# Editing a minibinder against a universal stress protein

The surface this binder covered was a strand, a short loop and the helix that followed, lined with aromatic and aliphatic side chains. It belonged to a universal stress protein from Flavobacteriaceae, and our binder was a helical protein of 74 residues.

Target: MKNILLLTDFSKNSINAIRYALNLFENDICTFHILNVRSPSGYAAVDLISADHESIYDNVIKKTKHKIYKLIVKLENEFENKNFSYDTLVSYNDFVAVINQIKKIKKIDLIVMGTNGATGAKEVIFGSNTINVLRKVNCPTLVIPEGCIYKLPKEILLPLDILDSLSGNAFKKLLVFAKNFTNTLHILRIKPTNEISIEEKNDKENISKFSKKLSFKYYRISNVPMQYAVSFYMQTHSIDLISLLVEKESFFDRFFTGSSTTKISYTINKPLLVFHN

Starting binder: PEKEMKELEKILDKEGPHTDEEIAEAMRLFRKIVKQKNPDDEEVVQRSLDMFGGIYQIMQNPEAFKEFLKNLFN

Computed backbone of the complex, before any changes:
Amino acid sequence: MKNILLLTDFSKNSINAIRYALNLFENDICTFHILNVRSPSGYAAVDLISADHESIYDNVIKKTKHKIYKLIVKLENEFENKNFSYDTLVSYNDFVAVINQIKKIKKIDLIVMGTNGATGAKEVIFGSNTINVLRKVNCPTLVIPEGCIYKLPKEILLPLDILDSLSGNAFKKLLVFAKNFTNTLHILRIKPTNEISIEEKNDKENISKFSKKLSFKYYRISNVPMQYAVSFYMQTHSIDLISLLVEKESFFDRFFTGSSTTKISYTINKPLLVFHN
Amino acid sequence: PEKEMKELEKILDKEGPHTDEEIAEAMRLFRKIVKQKNPDDEEVVQRSLDMFGGIYQIMQNPEAFKEFLKNLFN
């Protein structure tokens, strides 16, 4: 049984991400914890403390729980005869703190969220909440871009920075995720120069340990920033999902912030799955 | 593929720093050429990635491209 945390602010993007997750796990026994977090920054602390606030607080919680309940009814109708259970969570606390608490209490296996990006943008725009979860919560996290329609992730791209390693637990978690449906795991080692790191020297050995369980393609690209390498590969190959193994914050910053000086169209319109070591 | 190759060569033959627009056009042309290749041949795919890196270096620094070519042939 899997415990999946589904984050929602009731936007189309968050609802789309929820549907993506239910499709992805349609053959699994899952408990879906549907969480809405209302940030204290959206309300003055004084307003929350007043005697009238207890009545207002209760009404907002009831309304929010009703919205989640209506969503669950729709999901139950759409996903009939599945081994799914649903839980409703509403909180008025710090976004990251709430998620960390729930992860521990409910033993969350995966967090699913949508992007906060504006419509029509060609670039992937990650809101501060998404970035904070990816940086500060040690849990596998699946981020679904705006408008992304569910497709079984048969082709997964794993870009590696020069110091990323395939010897850790994050890589093993990715393989467990992929083993039942992925045709090919595309591993692309991206280097600033032609130098060969100790991590790169071990790549083929680490991959060979799992070659009977999954098909791999392994390539290297040098002298190109991460964003260009990933964009080029995705535009010349059919990729359904991108995965990252996060060890160092600098890789994370480069991947998500991008270069403001480039005029090259850089689009990540595929789901992003992040594992932590 | 002949047309895209010729256009790409024209951009790469220019001396000095390239504008962002020239870089984008060179990358677009190279992507078209690569899409016409068989993606199942791993040596062809790896060579295409090596060439993509080389094109990027040309666009940043012609002297870096000369050095890249020396290393590629050695």
């Amino acid at each position: 049984m899997k415990n999946i945390l589904l984050l929602t602010d009731f936007s189309k993007n968050s609802i789309n991400a929820i549907r993506y997750a239910l499709n992805l796990f349609e053959n699994d026994i899952c408990t879906f914890h549907i969480l809405n977090v209302r940030s204290p920054s959206g309300y003055a602390a004084v307003d929350l403390i007043s005697a009238d606030h207890e009545s207002i607080y209760d009404n907002v919680i009831k309304k929010t729980k009703h919205k989640i309940y209506k969503l669950i009814v729709k999901l139950e109708n759409e996903f009939e005869n599945k081994n799914f259970s649903y839980d409703t969570l509403v909180s008025y606390n710090d976004f990251v703190a709430v998620i960390n608490q729930i992860k521990k209490i409910k033993k969350i296996d995966l967090i699913v969220m949508g992007t906060n990006g504006a419509t029509g943008a060609k670039e992937v725009i990650f809101g501060s909440n998404t970035i904070n979860v990816l940086r500060k919560v040690n849990c596998p996290t699946l981020v679904i871009p705006e408008g992304c329609i569910y497709k079984l992730p048969k082709e997964i791209l794993l870009p590696l920075d020069i110091l990323d390693s395939l010897s850790g637990n994050a890589f093993k978690k990715l393989l467990v995720f992929a083993k039942n449906f992925t045709n090919t795991l595309h591993i692309l080692r991206i280097k600033p120069t032609n130098e060969i790191s100790i991590e790169e020297k071990n790549d083929k050995e680490n991959i060979s340990k799992f070659s009977k369980k999954l098909s791999f393609k392994y390539y290297r690209i040098s002298n190109v920033p991460m964003q260009y390498a990933v964009s080029f590969y995705m535009q010349t190959h059919s990729i359904d999902l991108i995965s990252l193994l996060v060890e160092k914050e600098s890789f994370f910053d480069r991947f998500f912030t991008g270069s403001s000086t480039t005029k090259i169209s850089y689009t990540i319109n595929k789901p992003l799955l992040v594992f932590h070591n | 593929p002949e047309k895209e190759m010729k256009e790409l060569e024209k951009i790469l033959d220019k001396e000095g720093p390239h504008t962002d627009e020239e870089i984008a056009e060179a990358m677009r042309l190279f992507r078209k050429i690569v899409k016409q290749k068989n993606p199942d041949d791993e040596e062809v795919v790896q060579r295409s990635l090596d060439m993509f890196g080389g094109i990027y270096q040309i666009m940043q620094n012609p002297e870096a491209f000369k050095e890249f070519l020396k290393n590629l042939f050695n």

Every structure and binding effect here was predicted from modelled interfaces, and none was measured.

At the start, the binder's helix 2 leaned on target F232, Q235 and T236, while helix 3 ran from Y219 to Y228. Each trial edited the best binder so far, which we'll call the parent sequence.

## A24L and K37M

Due to A24L and K37M, the predicted interaction was reinforced. In helix 2, alanine had made no lasting contact, whereas leucine reached target K263 and I264. Loop position 37 stayed off the target. The added nonpolar contact may have helped, though the edits weren't tested separately. Both were carried forward.

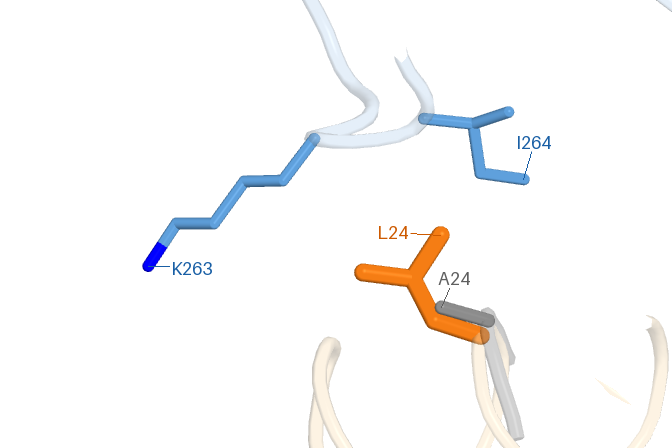
A24L beside target K263 and I264, with the old side chain gray, the new one orange and target residues blue. These views use one predicted model apiece and draw its polar contacts as dashes; the text counts only contacts that most of the models share.

## R31F and Q46E

R31F with Q46E rendered the binder far less potent in the prediction. Binder R31 had hydrogen-bonded to target Q235, and Q46, in helix 3, to the backbone of R220. The variant couldn't be placed reliably, so we had no new contacts to interpret.

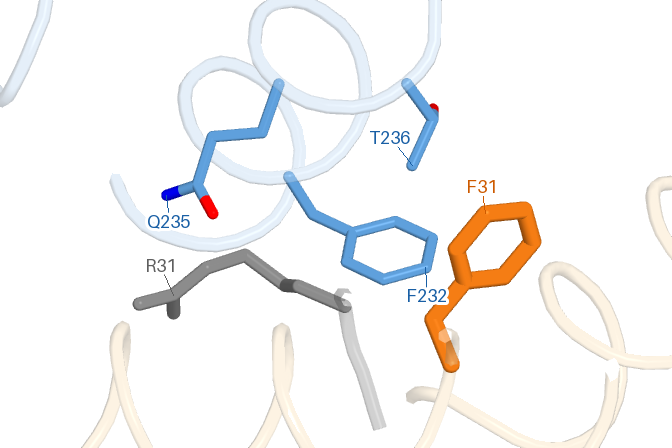
R31F near target F232, Q235 and T236.

## F52Y

For the F52Y variant, expected binding was on par with the parent sequence's. In helix 3, tyrosine met target V224, Y228 and F232 just as phenylalanine had, apparently with room for its hydroxyl. Phenylalanine stayed.

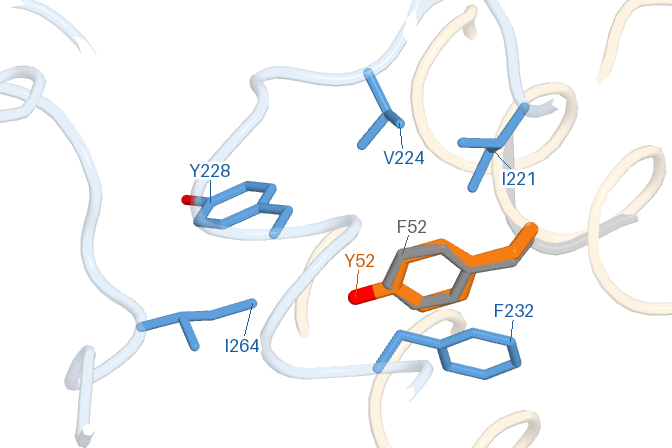
F52Y among target I221, V224, Y228 and F232.

## R31M and Q46E

R31M with Q46E seemed to leave predicted affinity intact. Both hydrogen bonds went, as did binder D40's salt bridge to target K217. But methionine spread across F232, Q235 and T236, perhaps compensating, and glutamate still touched Y219. Since Q46E was tolerated here, phenylalanine at 31 became the likelier cause of the earlier drop. Neither edit was kept.

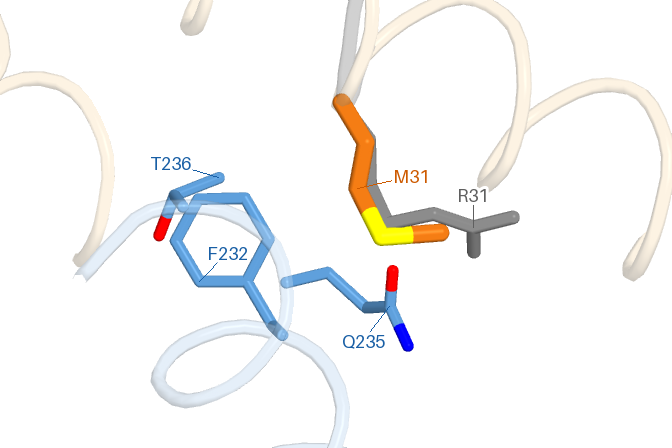
R31M beside target F232, Q235 and T236.

## E42P and Q46N

One would have expected the E42P/Q46N variant to bind far more weakly than the parent sequence. Both original residues had rested on target Y219, and the variant found no dependable binding position. Proline may have disturbed helix 3, or asparagine may have been too short to reach R220's backbone.

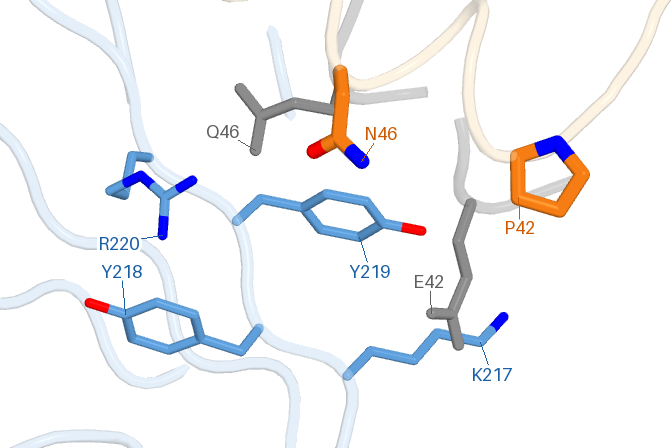
Q46N and E42P along target K217 to R220.

## F30Y and R31K

The F30Y/R31K variant showed greatly improved predicted binding. Tyrosine kept phenylalanine's contact with target F232, while lysine gave up arginine's hold on Q235. In the neighbouring loop, binder M37 gained T236, and P39 settled against H237 with a backbone hydrogen bond. Binder L24 lost I264, and V34 lost T236. The reseated loop might explain the gain, but neither edit could be credited alone. This became the parent sequence.

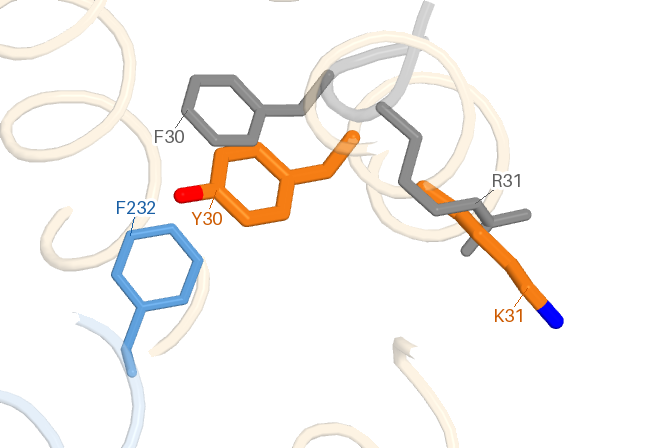
R31K and F30Y near target F232, with the old binder laid onto the new pose.

## Y30K and F65Q

Due to Y30K and F65Q, the modelled interaction was severely undermined. Lysine still reached target F232, but glutamine, in helix 4, abandoned phenylalanine's contacts with V224 and Y228. Binder F52 and K66 also lost Y228, and L69 lost F232. Replacing aromatic rings with polar side chains probably loosened this hydrophobic cluster.

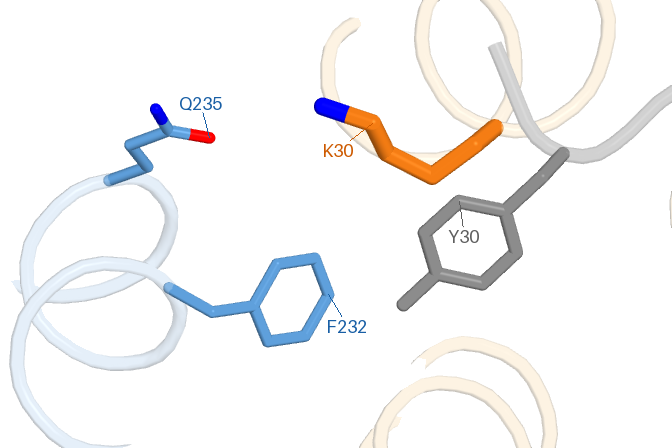
Y30K near target F232 and Q235.

## V45L and S48E

V45L with S48E rendered the binder much less potent, by prediction. In helix 3, valine had nestled against target Y219 and H237, and serine had grazed F232. No trustworthy complex emerged, so crowding by leucine or a charge beside F232 remained guesses.

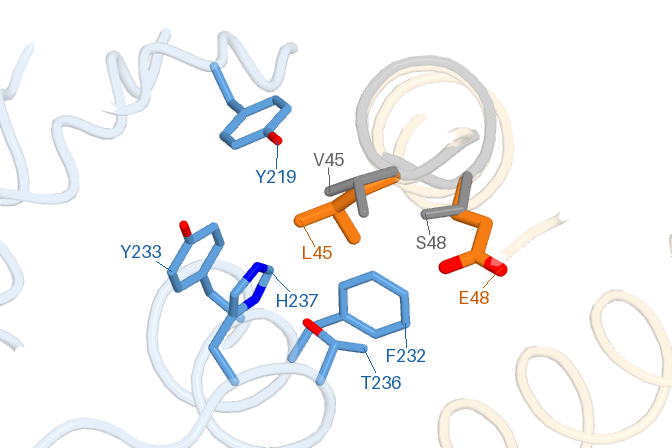
V45L and S48E near target Y219, F232 and H237.

## E42M

For the E42M variant, expected binding matched the parent sequence's. Methionine kept glutamate's contact with target Y219 and added K217, suggesting that this spot needed no negative charge but gained little from extra nonpolar contact. Glutamate stayed.

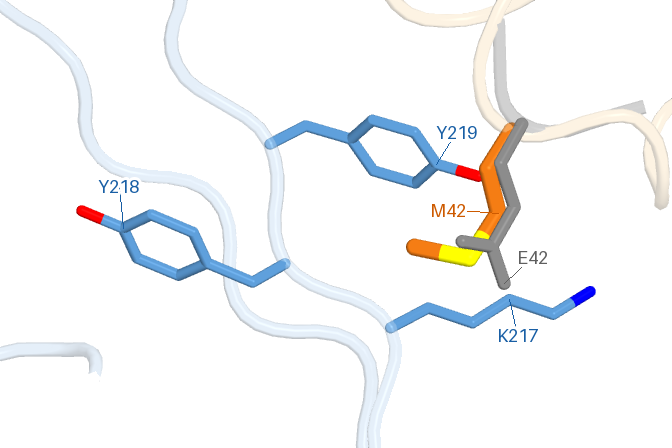
E42M beside target K217, Y218 and Y219.

## Y30V and F52M

Y30V with F52M seemed to diminish predicted affinity sharply. Valine still touched target F232. Methionine retained I221 and F232 but lost phenylalanine's V224 and Y228. The binder shifted, bringing its D20, I23 and M27 onto Y228, while its loop lost T236 and the hydrogen bond to H237. Losing both rings may have unseated it.

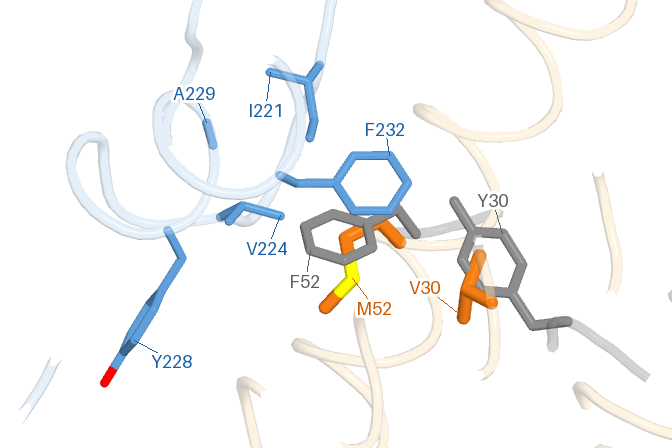
F52M and Y30V near target I221, V224, Y228 and F232.

## F52E

One would have expected the F52E variant to bind more weakly than the parent sequence. Where phenylalanine had sat among target I221, V224, Y228 and F232, glutamate made only glancing contact. The binder shifted again, pulling its Y30 and V34 off F232. A carboxylate was presumably costly to bury in such a greasy patch.

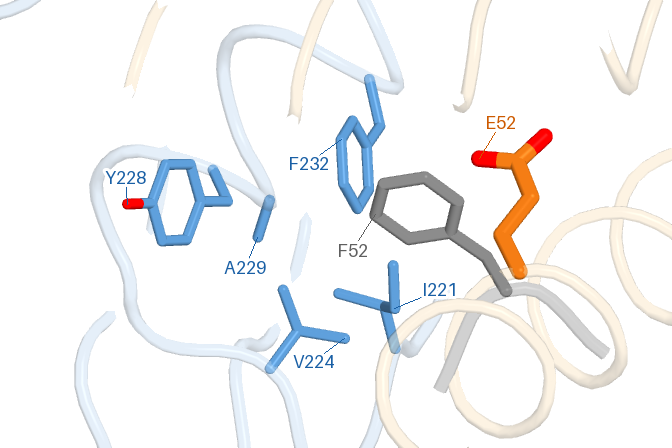
F52E among target I221, V224, Y228 and F232.

## P39E

The P39E variant showed essentially unchanged predicted binding. Like proline, glutamate lay against target H237, but the backbone hydrogen bond moved from H237 to K217, and binder V45 lost H237. The loop apparently traded one anchor for another. Proline stayed.

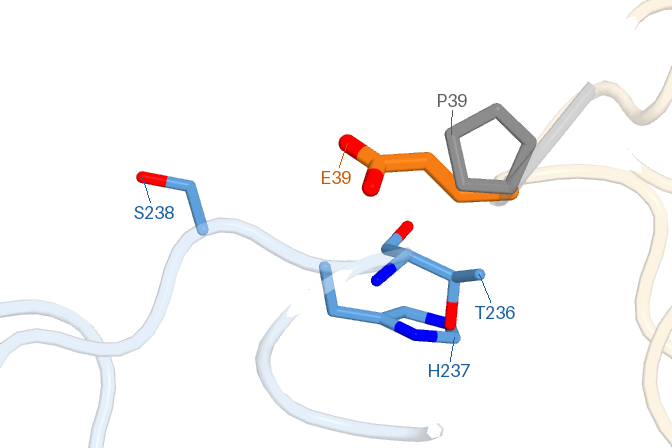
P39E near target T236, H237 and S238.

## Y56V

Due to Y56V, the predicted interaction was undermined. Tyrosine, in helix 3, had covered target V224, P225 and Y228, whereas valine only brushed N223 and V224. Binder F52 also lost Y228, and L69 lost F232. Valine was probably too short to span this surface.

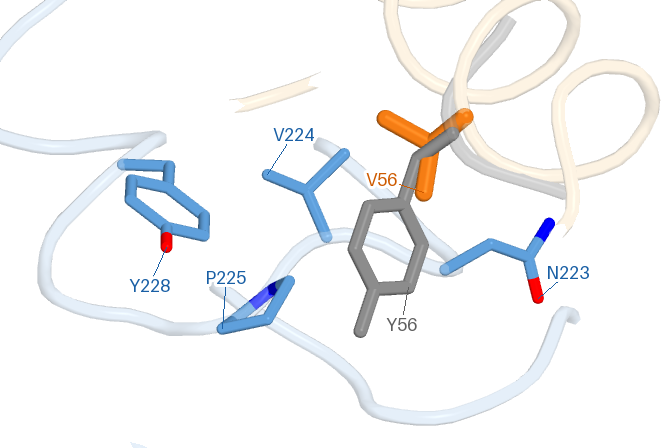
Y56V beside target N223, V224, P225 and Y228.

## F52L

F52L rendered the binder more potent in the prediction. Leucine held target I221 and F232 while giving up V224 and Y228. Binder L69 gained a backbone hydrogen bond to Q235, and F73 left F232. Methionine had touched the same residues as leucine, though alongside Y30V, so those contacts didn't explain the gain. Perhaps leucine's shape let helix 4 settle better. The edit was carried forward.

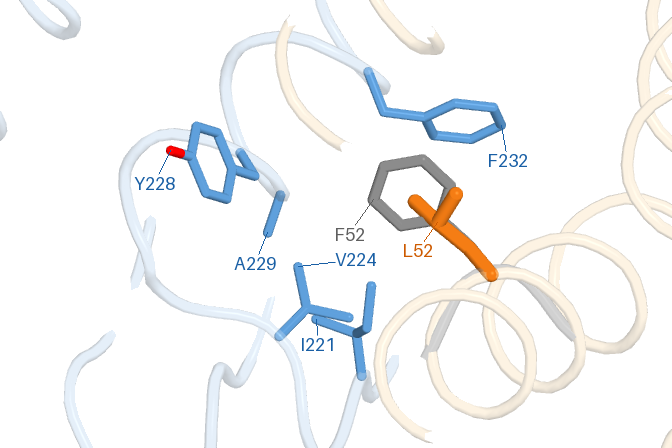
F52L among target I221, V224, Y228 and F232.

## Y56F and P62F

For the Y56F/P62F variant, expected binding was weaker than the parent sequence's. F56 kept target V224 and P225 but exchanged Y228 for N223. In helix 4, proline had skimmed Y228, whereas F62 met P225. As with Y56V, position 56 lost Y228, a plausible cost, although removing the proline could also have mattered.

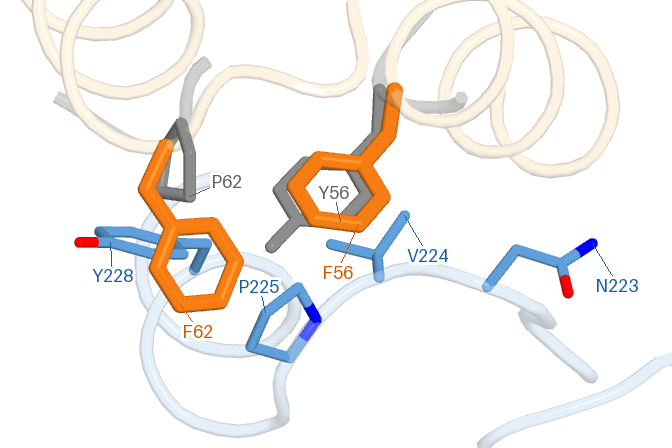
Y56F and P62F near target N223, V224, P225 and Y228.

## E42L

E42L seemed to leave predicted affinity intact. Like methionine, leucine added target K217 to the existing Y219 contact, again suggesting a tolerant position. Glutamate stayed.

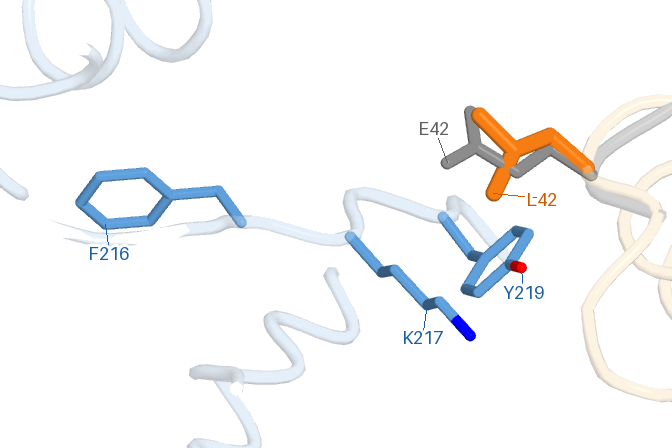
E42L near target F216, K217 and Y219.

## The final design and what the target wanted

The best design combined A24L, F30Y, R31K, K37M and F52L. Its interface was modelled with confidence, and its predicted binding was far stronger than the starting binder's.

Final binder: PEKEMKELEKILDKEGPHTDEEILEAMRLYKKIVKQMNPDDEEVVQRSLDMLGGIYQIMQNPEAFKEFLKNLFN

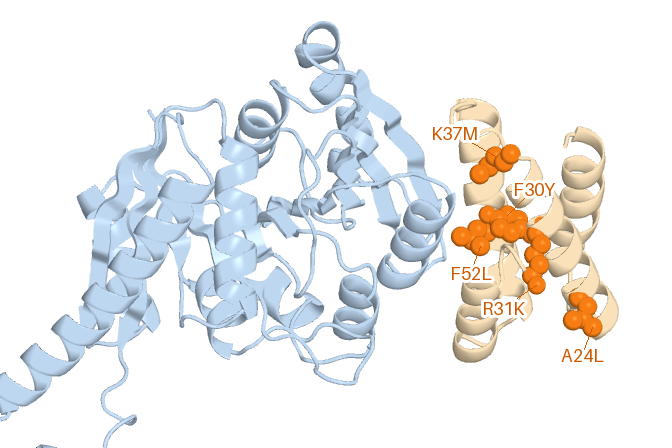
The final complex, with the target pale blue, the binder pale orange and side chains that differ from the start as orange spheres.

The predictions favored a hydrophobic cover over target I221, V224, Y228 and F232. Binder Y30, V34, L49, L52, L69 and L72 surrounded F232, while Y56 and F65 covered V224 and Y228. Leucine did best at 52, where aromatic rings were also accommodated. Tyrosine was preferred at 56, and the better designs kept rings at 30 and 65.

Around that core, the models retained binder M37 against target T236, P39 and V45 against H237, D40's salt bridge to K217, and hydrogen bonds from Q46 to R220's backbone and from L69's backbone to Q235. Positions 39 and 42 tolerated some change, and arginine at 31 was dispensable.

The predictions argued against a negative charge at 52 or a short side chain at 56. They also disfavored R31F/Q46E, E42P/Q46N, Y30K/F65Q, V45L/S48E, Y30V/F52M and Y56F/P62F, warnings that applied to each pair as a whole.